Redesigning a nanobody against the Rho-binding antiterminator

The target is the Rho-binding antiterminator, with this sequence: MPNVSPATASYSVQGMLREYLGSGQLTEVIYRDSAGQVCQVHDVIRDLCSRAGQDFLLLGRGTLLPFDHVITINGRLLTDSAG

The starting nanobody, numbered sequentially along its chain, is: EVQLLESGGGLVQPGGSLRLSCAASGRVSSLLLMAWFRQAPGKERELVSEIFYNGVTKYADSVKGRFTISRDNSKNTLYLQMNSLKPEDTAVYYCNAVSTTRGTVYDYWGQGTLVTVSS

Predicted structure:
Amino acid sequence: MPNVSPATASYSVQGMLREYLGSGQLTEVIYRDSAGQVCQVHDVIRDLCSRAGQDFLLLGRGTLLPFDHVITINGRLLTDSAG
Amino acid sequence: EVQLLESGGGLVQPGGSLRLSCAASGRVSSLLLMAWFRQAPGKERELVSEIFYNGVTKYADSVKGRFTISRDNSKNTLYLQMNSLKPEDTAVYYCNAVSTTRGTVYDYWGQGTLVTVSS
């Protein structure tokens, strides 16, 4: 059986989130609220869940944050294919 | 701090085109993104388009295919090319910029420029 080395290639958005889910580490999330204002929180990411065809981040304090409103997680853009 | 100055608004007939500009000055080297918002009379302000520092763009569904956001980094100027304009595009258009410095998020807004689409 060939040995499989860890890939150093870019992660998809879901791959990036697996890095944070269940870790319990405090994570910086920058997002736009419903009014378009930019907000910053530090919290754990508990889950990525879906409701009515839309994805949400569930944060440790219970906040459901629409995933398409998220700008960065720990400084990494979610629009970055390498990231 | 960052200062934003919009220009290019005006009166245009349906089907016409306008190009909005937003000149950014001050501490512009740390901008995470720039964006255009609009607010029509009696409506909430809505995100029209944004461009991130890595060049990725996003558009509201209502403007996809008609509007193009771009940024000239050498001039620190944001553009919105608006084609095939419709009466429902009538609004005050606002430039927005977001920066992050040493863990602090700064959110900057321009004064707005009026776009009227009417025959």
């Amino acid at each position: 059986m060939p040995n499989v080395s860890p890939a150093t290639a870019s992660y998809s958005v879901q791959g990036m989130l697996r890095e944070y889910l269940g870790s319990g580490q405090l994570t910086e999330v920058i997002y736009r609220d419903s009014a378009g204002q930019v907000c910053q929180v530090h919290d754990v990411i508990r889950d990525l869940c879906s409701r009515a065809g839309q994805d949400f981040l569930l944060l440790g304090r219970g906040t459901l944050l629409p995933f398409d409103h998220v700008i960065t997680i720990n400084g990494r853009l979610l629009t970055d294919s390498a990231g | 701090e960052v200062q934003l100055l919009e220009s290019g608004g005006g009166l245009v007939q349906p089907g016409g085109s306008l190009r909005l500009s937003c000149a950014a000055s001050g501490r512009v080297s740390s901008l995470l993104l720039m964006a255009w918002f609009r607010q029509a009379p009696g409506k909430e302000r809505e995100l029209v388009s944004e461009i991130f520092y890595n060049g990725v763009t996003k558009y509201a569904d209502s403007v996809k295919g008609r509007f193009t956001i771009s940024r000239d980094n050498s001039k620190n100027t944001l553009y919105l090319q608006m084609n095939s304009l419709k009466p429902e595009d009538t609004a005050v258009y606002y430039c927005n910029a977001v920066s992050t410095t040493r863990g602090t998020v700064y959110d900057y807004w321009g004064q707005g420029t009026l776009v009227t689409v009417s025959s």

All structures and binding outcomes here are computed predictions, with no experimental affinities behind them.

The first candidate changes binder asparagine 54 to tyrosine in CDR2 and valine 98 to isoleucine in CDR3. The original residues rest against target Leu77 and Val38, respectively. Predicted affinity falls sharply relative to the starting design, which remains the incumbent. The variant has no reliable binding position, so there are no new contacts to read. Both side chains grow, and crowding at either site is plausible.

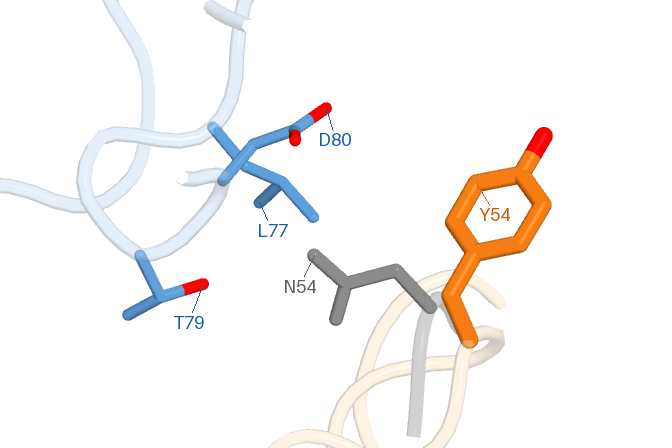
Asparagine 54 to tyrosine, overlaid on the earlier pose near target Leu77, Thr79 and Asp80, with the old side chain gray, the new one orange and target residues blue. In every panel, a dashed line is a polar contact in that particular model; the text follows the consensus of the predictions, so the two can differ.

The next candidate takes leucine 32 to tyrosine and asparagine 54 to tryptophan. In CDR1, Leu32 lies against target Ile71 and Thr72, while Asn54 meets target Leu77. Built from the incumbent, this variant is predicted to be much the weaker binder. Its placement is uncertain. The hydrophobic patch formed by target Ile71 and Leu77 might seem to invite aromatic rings, but there may be too little room for these.

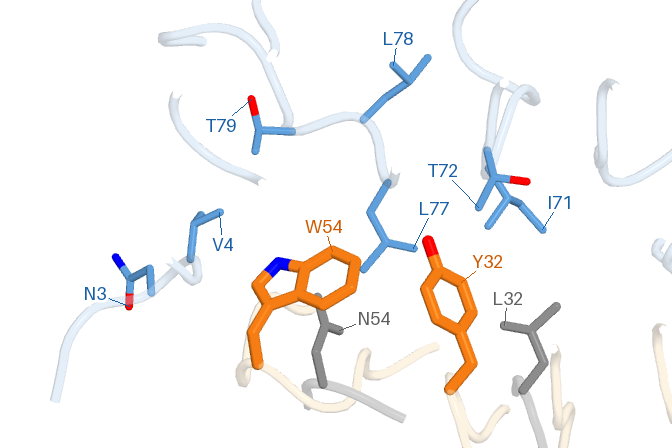
Leucine 32 to tyrosine and asparagine 54 to tryptophan, with target Ile71, Thr72, Leu77 and Thr79.

Three replacements follow together: leucine 33 to phenylalanine, phenylalanine 52 to isoleucine and glycine 103 to arginine. Leu33 contacts target Ile71, Phe52 contacts target Leu77, and the backbone of Gly103 hydrogen-bonds to target Gln40. This binder is expected to hold the target far less avidly than the incumbent. No dependable complex emerges. Reshaping two hydrophobic contacts could be responsible, as could losing a glycine, which allows backbone angles that other residues resist.

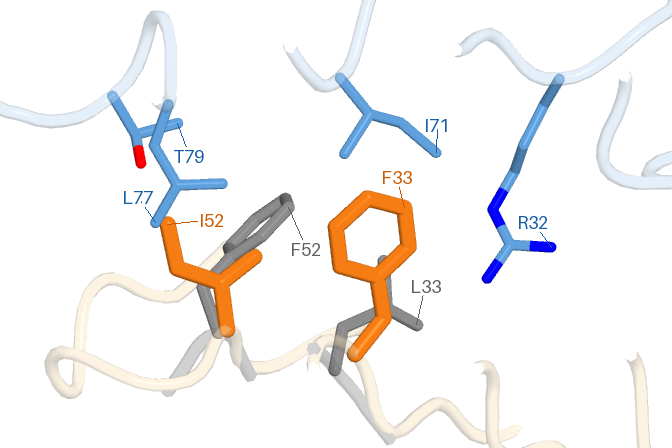
Leucine 33 to phenylalanine and phenylalanine 52 to isoleucine, overlaid on the earlier pose beside target Arg32, Ile71, Leu77 and Thr79.

Another candidate pairs alanine 35 to glutamate with glycine 103 to leucine. Ala35, in CDR1, only grazes target Arg32, and Gly103 supplies the backbone bond to target Gln40. Computed affinity drops far below the incumbent's. The model cannot place the binder with confidence. Glutamate could in principle pair with the arginine, but binder Glu50 already does, and a second acid may be hard to accommodate. The lost glycine is again a suspect.

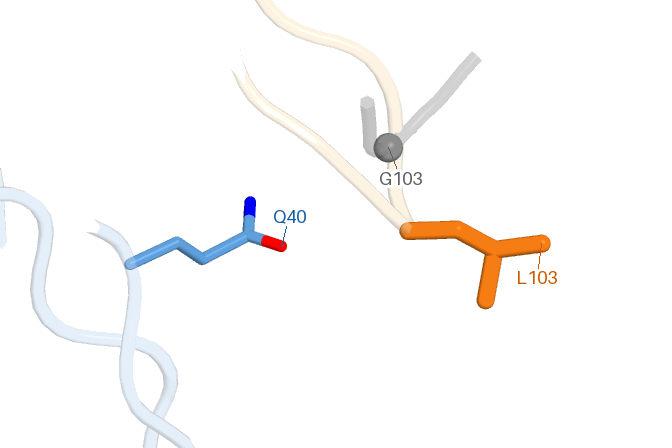
Glycine 103 to leucine, with target Gln40.

Next come leucine 33 to phenylalanine, tyrosine 53 to valine and valine 105 to aspartate. Leu33 touches target Ile71, Tyr53 leans on target Leu77, and Val105 sits among target Ile30, Val38 and Gln40. The variant is modelled as a much weaker binder than the incumbent. It has no well-defined pose. Putting a charge against the nonpolar Ile30 and Val38 is likely to be costly, though the other replacements may contribute.

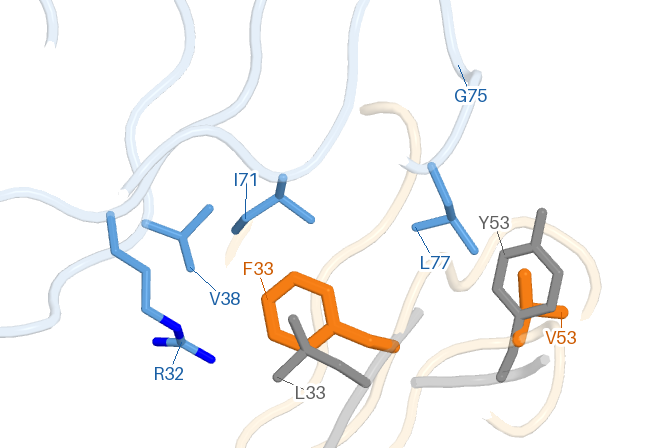
Leucine 33 to phenylalanine and tyrosine 53 to valine, with target Arg32, Val38, Ile71 and Leu77.

Within CDR3, a candidate changes asparagine 96 to leucine and glycine 103 to glutamate. The old residues hydrogen-bond to target Arg32 and Gln40, respectively. This binder is expected to engage the target less avidly than the incumbent. Its position is again unresolved, but a leucine side chain cannot supply the bond to arginine. Basic, hydrophobic and acidic residues at 103 have now all accompanied losses, which suggests a need for glycine, although none was tested alone.

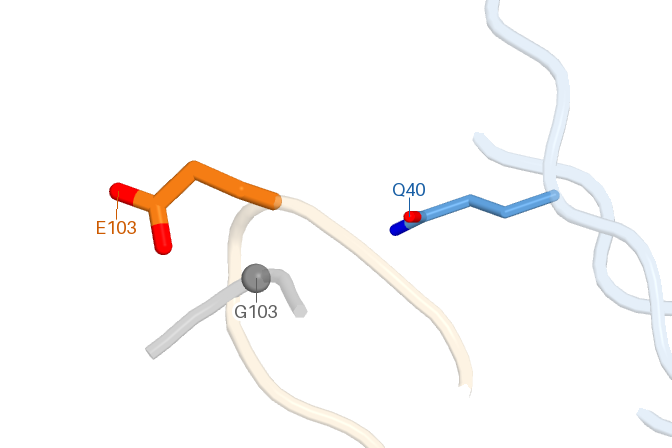
Glycine 103 to glutamate, overlaid on the earlier pose next to target Gln40.

Asparagine 54 to glutamate is then combined with aspartate 107 to tryptophan. Asn54 lies on target Leu77, and Asp107, in CDR3, lies on target Val38. Predicted affinity falls steeply against the incumbent. With no trustworthy pose, the cause stays open. Glutamate brings charge close to a leucine, and tryptophan may be too large to lie along the target strand carrying Val38.

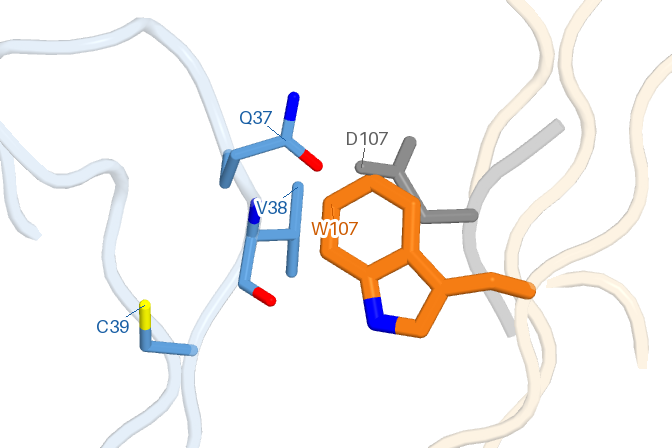
Aspartate 107 to tryptophan, with target Gln37, Val38 and Cys39.

The following candidate changes serine 30 to arginine and valine 98 to alanine. Ser30, in CDR1, has no persistent contact with the target, whereas Val98 presses on target Val38. The variant is predicted to be much the stronger binder and becomes the incumbent. Ala98 keeps the Val38 contact, and binder Arg30 makes no lasting contact. Elsewhere, binder Val105 gains a backbone hydrogen bond to target Gln40, while Leu32 loses touch with target Thr72. The smaller residue at 98 may let CDR3 settle against the strand, which would fit the earlier loss with isoleucine, but the two replacements cannot be credited separately.

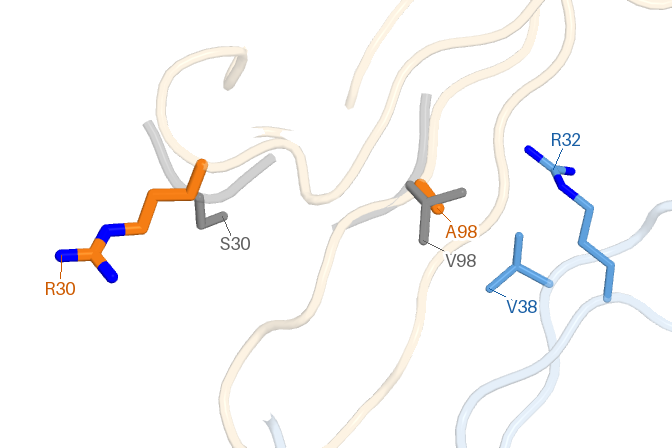
Valine 98 to alanine and serine 30 to arginine, with target Arg32 and Val38.

On this background come lysine 58 to arginine and valine 105 to leucine. Lys58, in CDR2, just brushes target Asp68. Val105 contacts target Ile30, Val38 and Gln40, with its backbone bond to the last. This variant is expected to bind less avidly than the incumbent. Arg58 hydrogen-bonds to the backbone of target Asp68, and Leu105 additionally reaches target Cys39 but loses the backbone bond. The longer leucine may nudge the loop out of place; in any case, the added contacts bring no net benefit.

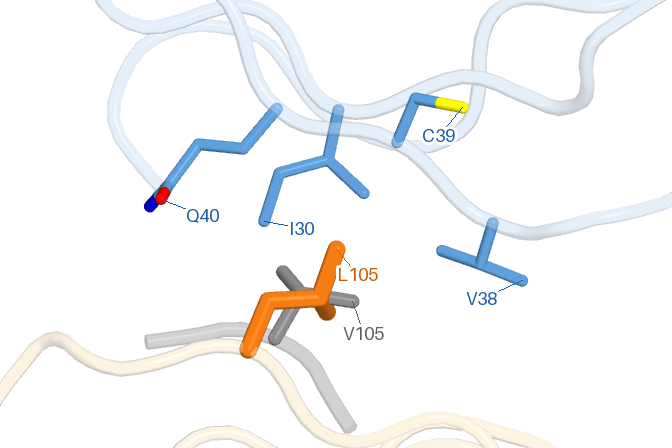
Valine 105 to leucine, with target Ile30, Val38, Cys39 and Gln40.

Two CDR3 neighbours change next, tyrosine 106 to asparagine and aspartate 107 to asparagine. Tyr106 has no stable target contact, and Asp107 now rests on target Gln37 and Val38. Predicted affinity rises, and this candidate takes over as incumbent. Asn107 keeps both contacts and adds a hydrogen bond to the backbone of target Val38. Framework Trp109 now lies against target Gln37 and hydrogen-bonds to it, although binder Val105 gives up its backbone bond. Unlike aspartate, asparagine is neutral and can donate a hydrogen bond, which probably suits an exposed strand edge. Asn106 stays off the target, but an indirect contribution is possible.

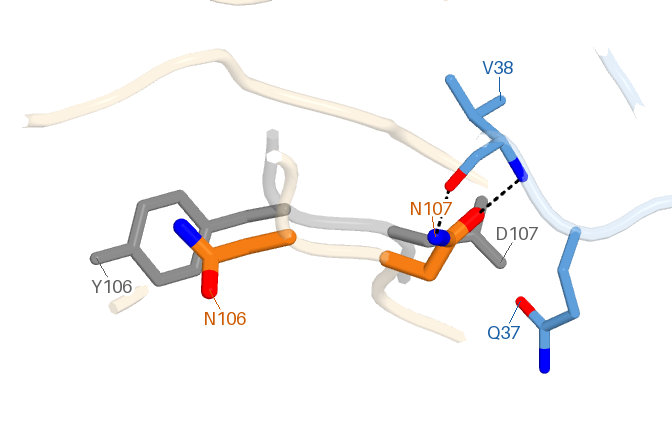
Aspartate 107 to asparagine and tyrosine 106 to asparagine, with target Gln37 and Val38.

A further candidate changes valine 56 to leucine and asparagine 107 to valine. Val56, in CDR2, sits on target Thr79, and Asn107 contacts target Gln37 and Val38, bonding to the latter's backbone. The variant is computed to be a far weaker binder than the incumbent. Leu56 still meets Thr79, but Val107 hardly reaches its partners and the hydrogen bond disappears. Binder Trp109 also loses its hold on target Gln37, so the damage appears centred on position 107.

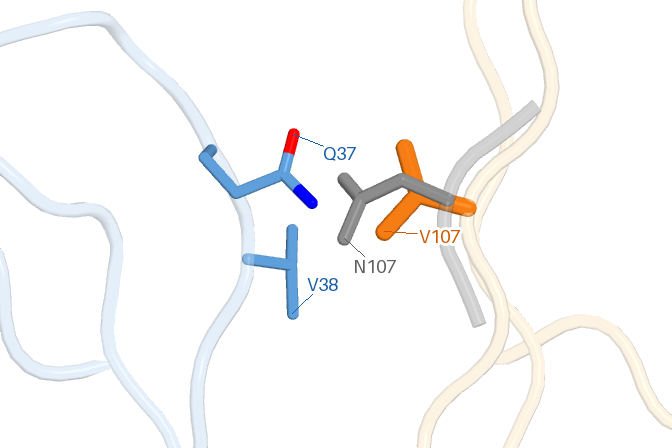
Asparagine 107 to valine, with target Gln37 and Val38.

Asparagine 107 to valine is also tried with leucine 33 to methionine, replacing the residue bonded to target Val38 and one that lies on target Ile71. This binder is expected to hold the target much less avidly than the incumbent. Met33 leaves Ile71 and only skims target Arg32 and Val38. Val107 touches Val38 without the hydrogen bond, and binder Trp109 again lets go of target Gln37. Seeing the same losses with different partner replacements strengthens the inference that the amide at 107 organizes this region.

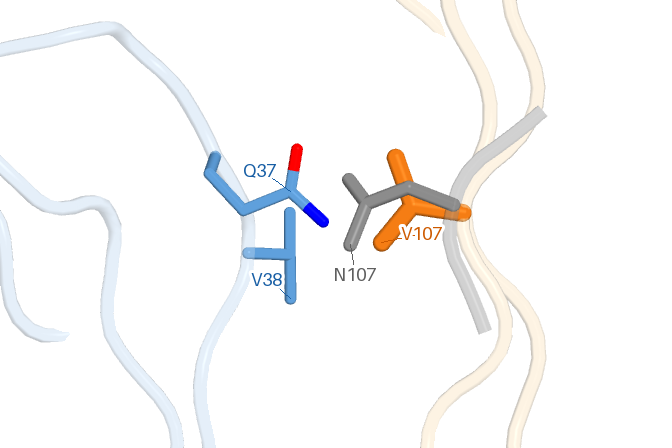
Asparagine 107 to valine in the methionine 33 variant, with target Gln37 and Val38.

In CDR2, phenylalanine 52 to asparagine is paired with valine 56 to phenylalanine. In the incumbent, Phe52 spans target Ile71, Leu77 and Thr79, and Val56 contacts Thr79. Modelled affinity falls. Asn52 retains only Leu77, and Phe56 lies on target Ser81 instead of Thr79. Binder Leu32 and Lys58 gain contacts, but Tyr53 leaves target Leu77, Asn54 loses a hydrogen bond to target Thr79, and Trp109 no longer packs against target Gln37. A small amide probably cannot cover the hydrophobic patch as the ring does, and bulk at 56 may shift the loop.

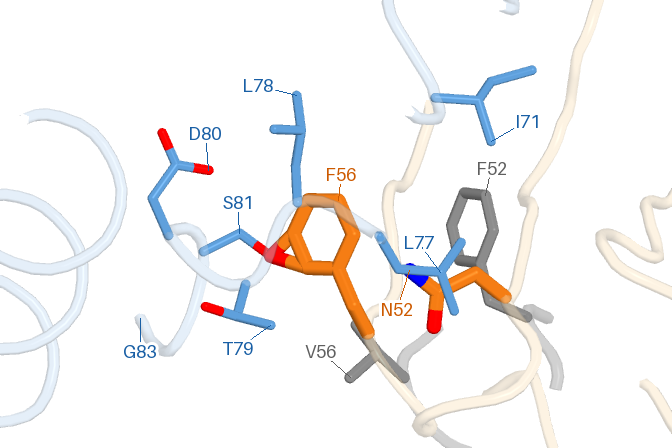
Phenylalanine 52 to asparagine and valine 56 to phenylalanine, with target Ile71, Leu77, Thr79 and Ser81.

Another candidate changes glutamate 50 to tyrosine and asparagine 107 to tyrosine. Glu50, in CDR2, forms a salt bridge with target Arg32, and Asn107 bonds to the backbone of target Val38. Built from the incumbent, this variant is predicted to be by far the weaker binder. No credible pose is found, plausibly because both polar anchors give way to bulky rings.

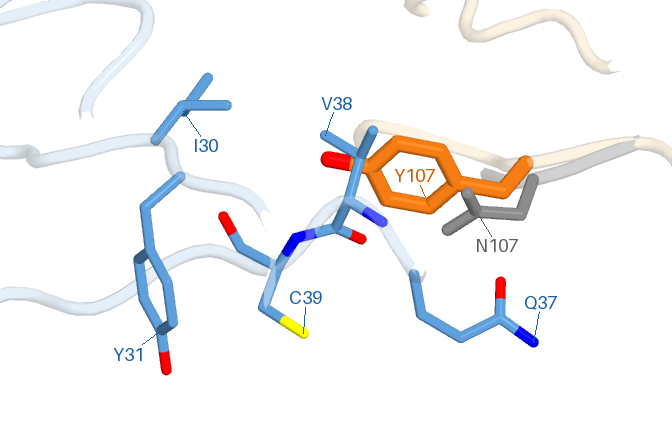
Asparagine 107 to tyrosine, overlaid on the earlier pose beside target Ile30, Gln37, Val38 and Cys39.

The next candidate combines methionine 34 to leucine, tyrosine 53 to lysine and valine 56 to glycine. Met34, in CDR1, makes no consistent target contact, Tyr53 rests on target Leu77, and Val56 on target Thr79. This binder is expected to hold the target more avidly than the incumbent, and takes its place. Leu34 remains out of contact, Lys53 only brushes Leu77, and Gly56 lightly skirts the target loop from Thr79 to Ala82. Binder Asn54 switches its hydrogen bond to the backbone of Thr79 and gains contact with target Ser81, while Leu32 reaches target Ile30. Removing the side chain at 56 may let the two loops nest more closely, though any of the three replacements could matter.

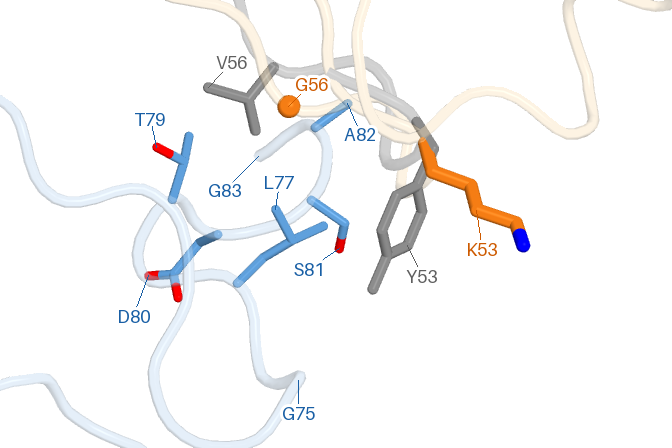
Valine 56 to glycine and tyrosine 53 to lysine, with target Leu77 and the loop from Thr79 to Gly83.

From this incumbent comes a candidate with phenylalanine 52 to histidine and glycine 56 to asparagine. Phe52 covers target Ile71, Leu77 and Thr79, and Gly56 lies lightly along the target loop. Predicted affinity falls relative to the incumbent. His52 keeps Leu77 and hydrogen-bonds to Thr79 but loses Ile71, while Asn56 meets Thr79 and bonds to its backbone. Binder Asn54 loses its own bond to that backbone and its contact with target Ser81, and Leu32 leaves target Ile30. The new polar contacts seem to displace an existing one while thinning the hydrophobic cover.

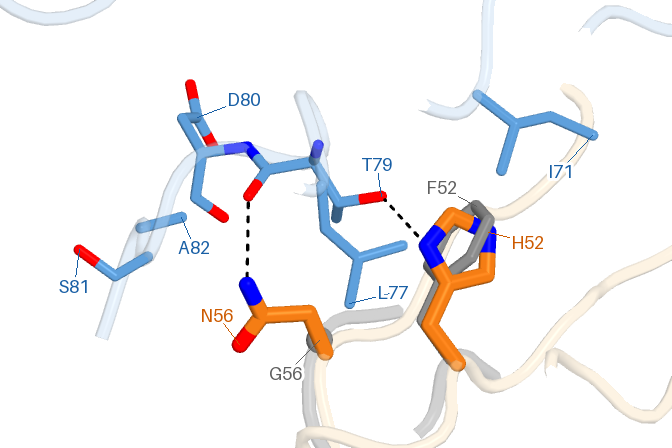
Phenylalanine 52 to histidine and glycine 56 to asparagine, with target Ile71, Leu77, Thr79 and Ser81.

The best design overall carries Arg30, Leu34, Lys53, Gly56, Ala98, Asn106 and Asn107. It has a confidently modelled interface and is predicted to bind far better than the start. Its sequence is: EVQLLESGGGLVQPGGSLRLSCAASGRVSRLLLLAWFRQAPGKERELVSEIFKNGGTKYADSVKGRFTISRDNSKNTLYLQMNSLKPEDTAVYYCNAASTTRGTVNNYWGQGTLVTVSS

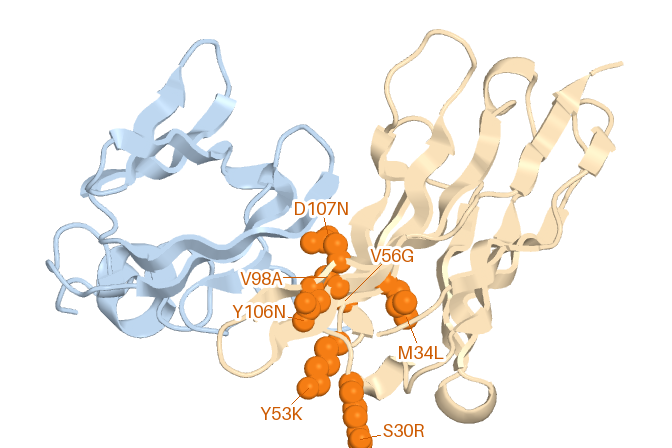
The final complex, with the target pale blue, the binder pale orange and side chains that differ from the start as orange spheres.

The predictions favor a compact CDR3 along the target strand from Gln37 to Gln40. That means a small residue at binder position 98, glycine at 103, valine at 105 and asparagine at 107 to bond with the Val38 backbone, with Trp109 engaging Gln37. Target Arg32 is served by binder Glu50 and Asn96, with Phe37 packed alongside. Target Ile71 and Leu77 suit the hydrophobic cover of binder Leu32, Leu33 and Phe52, and the target loop beyond suits Asn54 with glycine at 56. Since replacements always came in groups, these preferences are inferences. They argue against added bulk at 54, 56 or 98, charge at 105, polar residues at 52, and valine or aromatic rings at 107. They also warn that a new hydrogen bond may not repay the contacts it displaces.